Nanobody recognition of a hemin receptor from Rhodospirillales

A phenylalanine near the C-terminal end of the hemin receptor from Rhodospirillales lay where two loops of a designed nanobody, CDR1 and CDR3, came together. All structures and binding outcomes described here were computed by structure prediction, and none was measured.

Target sequence: MDQSDAYDDELPAGIGPHEGRELELMLAGEKPLAMFNDDLPEGMEPPEIAFDPYMAEGRFAKGEVVMPAPGFKNERLRYYFYALPGEEWRTARMIEILRGLIEQHLPTTPELETETGRLLGYDDADIQVFLDRFFRPEK

Starting nanobody: EVQLVESGGGLVQPGGSLTLSCAASYFDISNAKSAWYRQAPGKKRELVAFIGTDGSTYYMDSVKGRFTISRDNAKNSVYLQMNSLRAEDTAVYYCAATLPFTGAKSWGQGTLVTVSS

This is the structural model for those sequences.
Amino acid sequence: MDQSDAYDDELPAGIGPHEGRELELMLAGEKPLAMFNDDLPEGMEPPEIAFDPYMAEGRFAKGEVVMPAPGFKNERLRYYFYALPGEEWRTARMIEILRGLIEQHLPTTPELETETGRLLGYDDADIQVFLDRFFRPEK
Amino acid sequence: EVQLVESGGGLVQPGGSLTLSCAASYFDISNAKSAWYRQAPGKKRELVAFIGTDGSTYYMDSVKGRFTISRDNAKNSVYLQMNSLRAEDTAVYYCAATLPFTGAKSWGQGTLVTVSS
Repeated sequence: MDQSDAYDDELPAGIGPHEGRELELMLAGEKPLAMFNDDLPEGMEPPEIAFDPYMAEGRFAKGEVVMPAPGFKNERLRYYFYALPGEEWRTARMIEILRGLIEQHLPTTPELETETGRLLGYDDADIQVFLDRFFRPEK
Repeated sequence: EVQLVESGGGLVQPGGSLTLSCAASYFDISNAKSAWYRQAPGKKRELVAFIGTDGSTYYMDSVKGRFTISRDNAKNSVYLQMNSLRAEDTAVYYCAATLPFTGAKSWGQGTLVTVSS
């Protein structure tokens, strides 16, 4: 826990949603893997532009796979990954998971979402909060 | 099971406005990246706008300044406000939500927007 001047009943801050913060977290060594794809609004700058310069510095290992685009007839979609050095196994595992979901039409499960969250560098408490909120039965 | 239901499509004159709604069931839309896609006859489905879990919004160039995506967490819904509609905006519009970790998508059934005199 941070040793700030105030203690309180708040839980220690974990790494919250990583969306929009992937590069910052990876440069800080706090996130071992980021995953993106090319499904972007026309004209939006892809995250690749901000990440690729760090490849020359050896900060990331890049991986790519092209798969059928979910929900699009006869279209293909590139997924790409940046991993910290030594964490490239996470890219390989993520690609296996994606193939099951996309090519084999397997449904996701809370267990698979949990594994994926761990691959992306979320801690278990944050993963559980996300999954509890995401899969809540609502009328 | 995760469900998304679109509504609000219809026939509108050029220059007119429509609001599309996307109601989510069996999951909390605030924890999902949400998007609107559209598909015109004979064309590929295109990503029109999306809203991230942090509330950041992004738009395709041709709709910037005319369309607004928003989320109402209390109603568990995502909206697309479409202003200054043009004939080329005619399409079936689809709502999609992306699961937080795998990136799997859930899709609605679509709602037709026709922009015609």

Residues were numbered sequentially along each chain, without an antibody scheme. That phenylalanine, target Phe134, was surrounded by binder Phe27, Asn31, Ala32, Leu99 and Pro100. Nearby, binder Phe101 and Thr102 lay against the helix bearing target Glu113, while the framework and CDR2 covered loops around target Pro41 and Phe72. Each variant was compared with the parent sequence, meaning the best design up to that point.

1. Asp28Thr/Asn31Ala, in CDR1, gave a much higher predicted affinity. Thr28 kept the backbone hydrogen bond to target Phe134 and added a bond to the backbone of target Arg133. Ala31 still rested on both residues, although it no longer reached target Phe130. Small, neutral side chains may have fitted this helix end better, but neither swap was tested alone. Both entered the parent sequence.

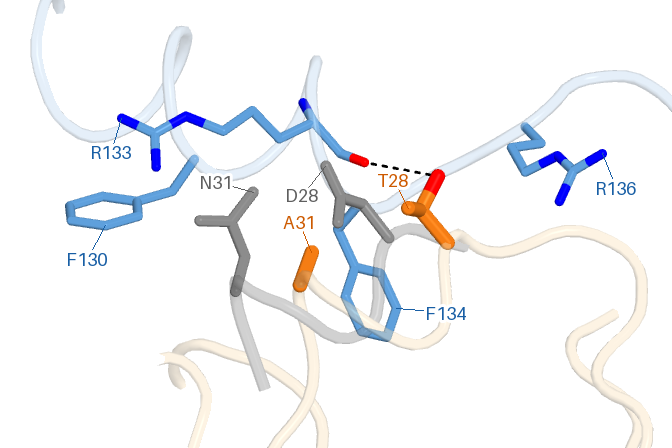
Asp28Thr/Asn31Ala is shown near target Phe130, Arg133 and Phe134, with old side chains in gray, new ones in orange and target residues in blue. Throughout, dashed lines are the polar contacts of just the one model drawn; only those that persist from model to model count as bonds in the text.

2. Phe27Leu/Thr102Arg, in CDR1 and CDR3, was predicted to bind far more weakly and was discarded. Leu27 still lay against target Phe134. Thr102 had hydrogen-bonded to target Glu113 through both backbone and side chain, whereas arginine formed a salt bridge with it and extended to target Met35. The ion pair may have been a poor substitute for those bonds, although the leucine could have shared the blame.

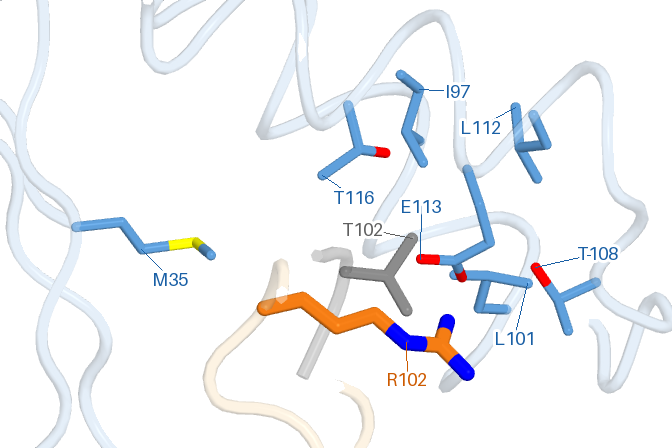
Thr102Arg is shown with target Met35, Leu101, Glu113 and Thr116.

3. Tyr58Lys/Leu99Asn, in CDR2 and CDR3, had a strongly negative predicted effect, so the parent sequence stood. Lys58 left target Pro41 and Glu42 for Met44. Leu99 had contacted target Thr108, Glu113, Phe134 and Phe135, but asparagine made only a hydrogen bond to Glu113. The nanobody shifted, and its Lys33 lost a salt bridge to target Glu19. A polar amide may have been unwelcome beside the aromatic rings, though this variant could not separate the swaps.

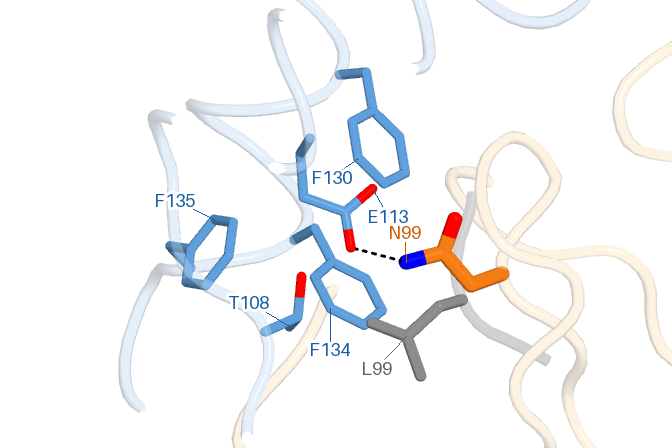
Leu99Asn is shown with target Thr108, Glu113, Phe134 and Phe135.

4. With Thr102Phe, predicted affinity was much lower, and the swap was dropped. The ring found hydrophobic partners in target Met35, Met94 and Leu98, but the position lost its hydrogen bonds to target Glu113. Arginine had forfeited the same bonds, suggesting that a compact hydroxyl side chain was worth more here than extra reach.

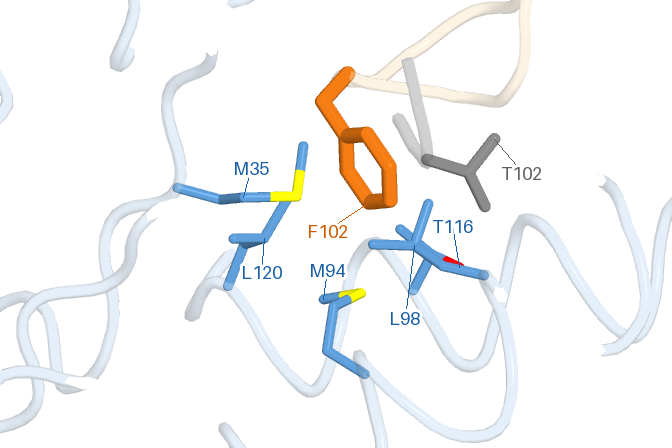
Thr102Phe is shown near target Met35, Met94, Leu98 and Thr116, with the old binder overlaid on the new pose.

5. Ala104Val, in CDR3, was predicted to bind more tightly and joined the parent sequence. Alanine had only grazed target Leu101 and Thr108, whereas valine settled against target Leu101 and Ile102. Its branched side chain probably filled spare room beside this hydrophobic stretch of helix.

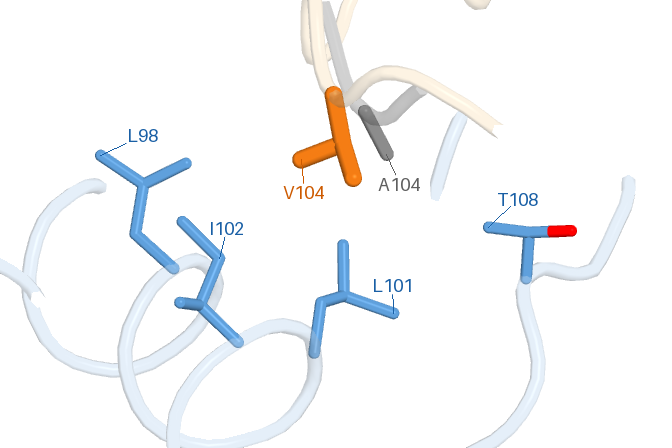
Ala104Val is shown with target Leu98, Leu101, Ile102 and Thr108.

6. Lys33Tyr/Phe101Asp, in CDR1 and CDR3, lowered predicted affinity sharply and was not kept. Tyr33 replaced the salt bridge to target Glu19 with a hydrogen bond. Binder Phe101 had occupied a pocket formed by target Glu113, Thr116, Gly117, Tyr122, Ile127, Phe130 and Leu131. Aspartate rested only on Thr116 and brought its negative charge close to Glu113, and the nanobody moved. The vacated pocket, the repulsion and the lost salt bridge could all have contributed.

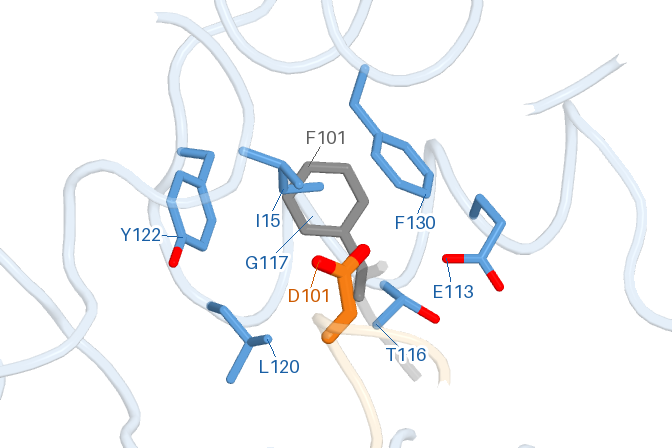
Phe101Asp is shown with target Glu113, Thr116, Tyr122 and Phe130.

7. For Tyr26Met/Phe101Trp, in the same two loops, the predicted effect was strongly negative, leaving the parent sequence unchanged. Tyr26 had made a backbone hydrogen bond with target Arg136 and lain along Glu138 and Lys139, while methionine merely brushed Glu138. Tryptophan retained most pocket contacts but missed target Leu131, and binder Thr102 lost its backbone bond to target Glu113. Either swap could have accounted for the decline.

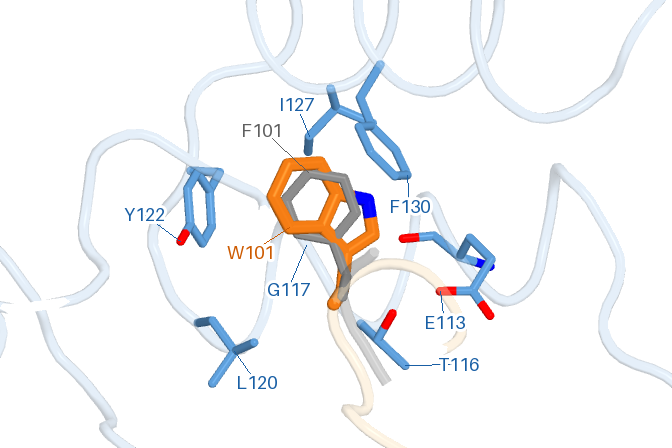
Phe101Trp is shown with target Glu113, Gly117, Tyr122, Ile127 and Phe130.

8. Tyr58Lys alone left predicted affinity about the same and was not adopted. Lysine gave up the hydrogen bond to the backbone of target Glu42, stayed on Pro41 and added Met44. This tolerance pointed to Leu99Asn as the likelier cause of the loss in variant 3, although the parent sequence had changed in between.

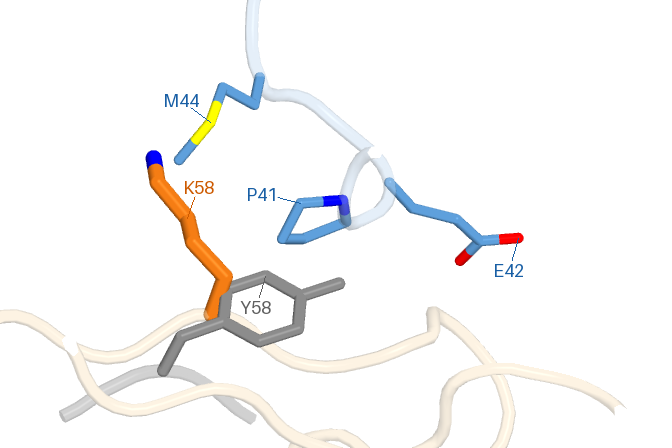
Tyr58Lys is shown with target Pro41, Glu42 and Met44.

9. Thr98Leu, at the base of CDR3, had an essentially neutral predicted effect, and threonine stayed. Both side chains made only marginal contact with target Phe134, so the added hydrophobic surface presumably had little to engage.

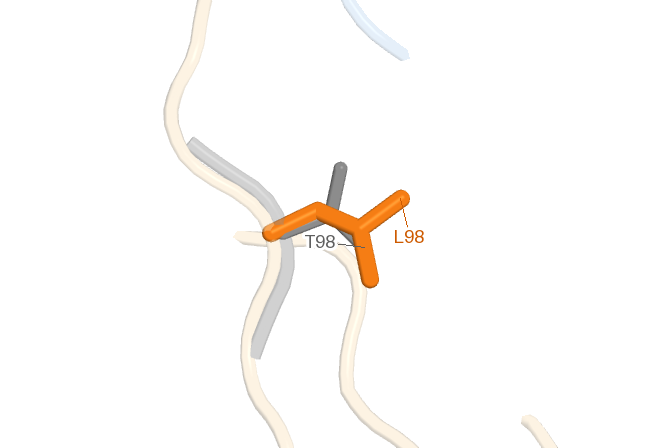
Thr98Leu is shown with no target residue close enough to be drawn.

10. Phe27Thr/Pro100Thr, in CDR1 and CDR3, was predicted to bind much more weakly and was set aside. Position 27 lost its hold on target Phe134 and only skimmed Arg133. Thr100 kept proline's contacts with target Glu113 and Phe134 but lost Leu131. The binder changed position, and its Tyr26 and Thr28 lost their backbone pairing with the target. Removing an aromatic ring, loosening a loop that proline had stiffened, or both may have been responsible.

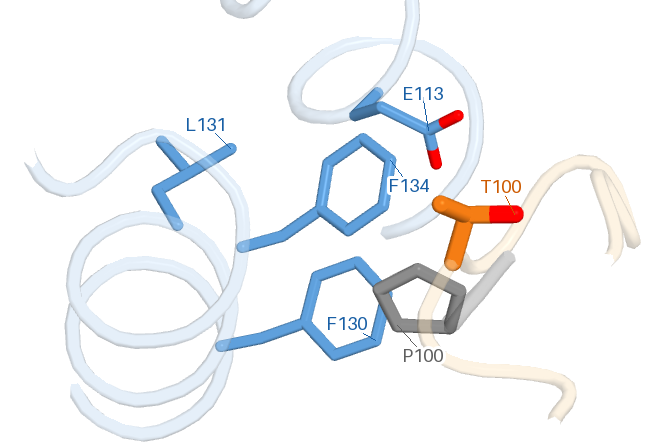
Pro100Thr is shown with target Glu113, Phe130, Leu131 and Phe134.

11. Phe27Asp gave a lower predicted affinity, so phenylalanine remained. Aspartate traded the contact with target Phe134 for a salt bridge to Arg133, while the neighbouring binder residues Tyr26 and Thr28 lost hydrogen bonds to target Arg136 and Arg133, respectively. The hydrophobic contact apparently seated CDR1 better than the ion pair did.

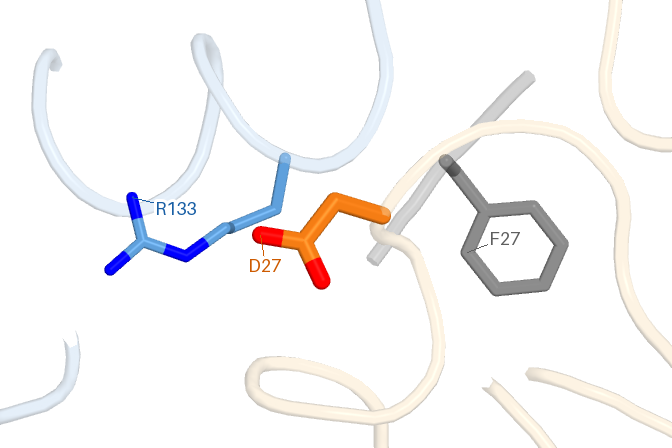
Phe27Asp is shown beside target Arg133, with the old binder overlaid on the new pose.

12. The predicted effect of Phe101Asn was large and negative, and the variant was rejected. Asparagine hydrogen-bonded to target Glu113 and touched Ile15, but the ring's pocket contacts vanished and the nanobody was displaced. A neutral replacement thus also fared badly, suggesting that leaving the pocket unfilled was costly even without charge repulsion.

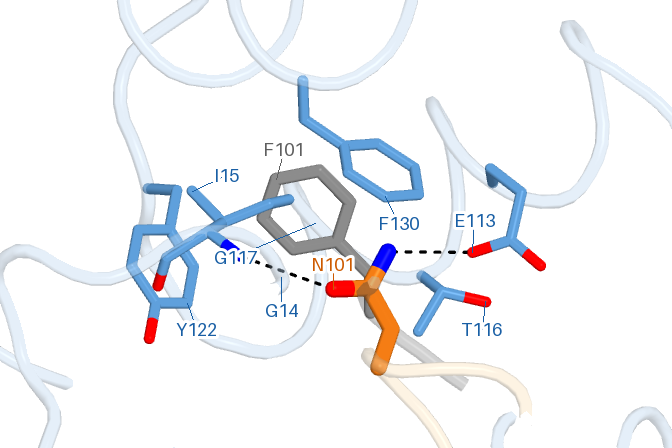
Phe101Asn is shown with target Ile15, Glu113, Thr116, Tyr122 and Phe130.

13. Tyr58Arg was predicted to bind about as tightly as the parent sequence and was not carried forward. Like lysine, arginine lay against target Pro41 and Met44 without tyrosine's bond to Glu42. The aliphatic stem of either basic residue seemed an adequate stand-in for the ring.

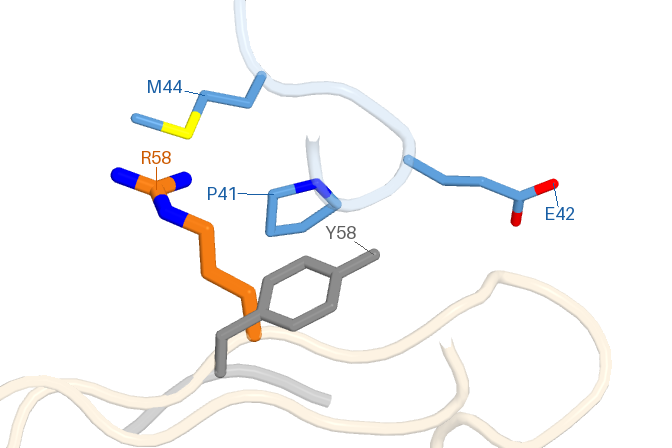
Tyr58Arg is shown with target Pro41, Glu42 and Met44.

14. Thr98Glu/Leu99Ala, in CDR3, had a positive predicted effect and became the parent sequence. Glu98, like threonine, scarcely reached target Phe134. Ala99 only grazed target Thr108, Glu113 and Phe134, where leucine had made full contact, and elsewhere binder Thr28 gained contact with target Arg136. These changes did not readily explain the gain, and neither swap could be credited alone. Leucine's bulk was evidently dispensable here, so the trouble with Asn99 had more plausibly been its polarity.

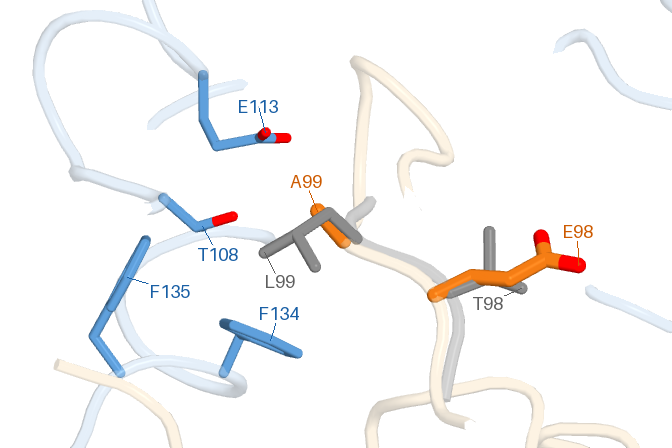
Thr98Glu/Leu99Ala is shown with target Thr108, Glu113, Phe134 and Phe135.

15. With Phe101Trp alone, predicted affinity was far lower, and phenylalanine was retained. Tryptophan preserved the backbone hydrogen bond to target Glu113 and most pocket contacts, but again missed target Leu131. That difference seemed small for so large a loss, though the wider ring may have been unable to sit as deeply.

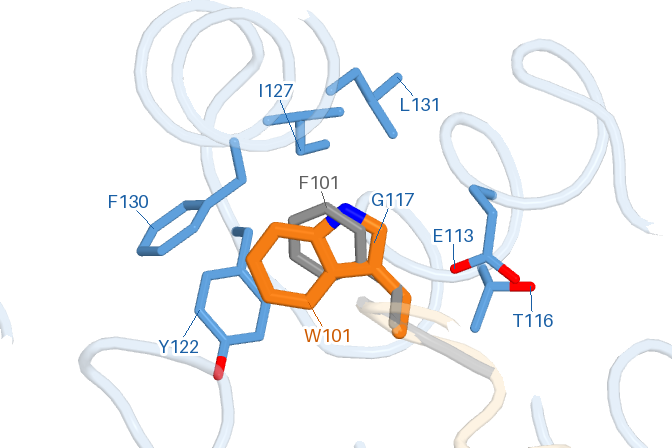
Phe101Trp is shown with target Glu113, Tyr122, Ile127, Phe130 and Leu131.

The best design overall was variant 14, which carried Asp28Thr/Asn31Ala/Thr98Glu/Leu99Ala/Ala104Val. It was predicted to bind far more tightly than the starting nanobody, and its interface was modelled with confidence.

Final nanobody: EVQLVESGGGLVQPGGSLTLSCAASYFTISAAKSAWYRQAPGKKRELVAFIGTDGSTYYMDSVKGRFTISRDNAKNSVYLQMNSLRAEDTAVYYCAAEAPFTGVKSWGQGTLVTVSS

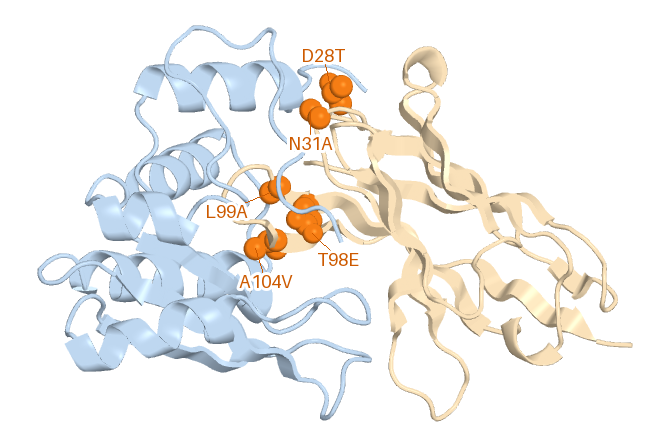
The final complex is shown with the target in pale blue, the binder in pale orange and the side chains that differ from the start as orange spheres.

The predictions favored a binder anchored through CDR3. Position 101 called for phenylalanine, which reached target Leu131 in the pocket between helices, and position 102 for threonine, hydrogen-bonded to target Glu113. Valine at 104 suited the hydrophobic patch of target Leu101 and Ile102. Around target Phe134, the favored arrangement kept binder Phe27 and Pro100, paired the small neutral residues Thr28 and Ala31, and laid Tyr26 along the target's tail, although of these only position 27 was varied alone. Binder positions 58 and 98 tolerated the replacements tried, and alanine served at 99 alongside Glu98.

The predictions disfavored polar or oversized side chains at binder position 101, bulky ones at 102, aspartate at 27 and probably asparagine at 99. Variants that gained a salt bridge or new hydrophobic contacts while giving up the bonds from Thr102 to target Glu113, or the hold of Phe27 on target Phe134, were predicted to bind more weakly.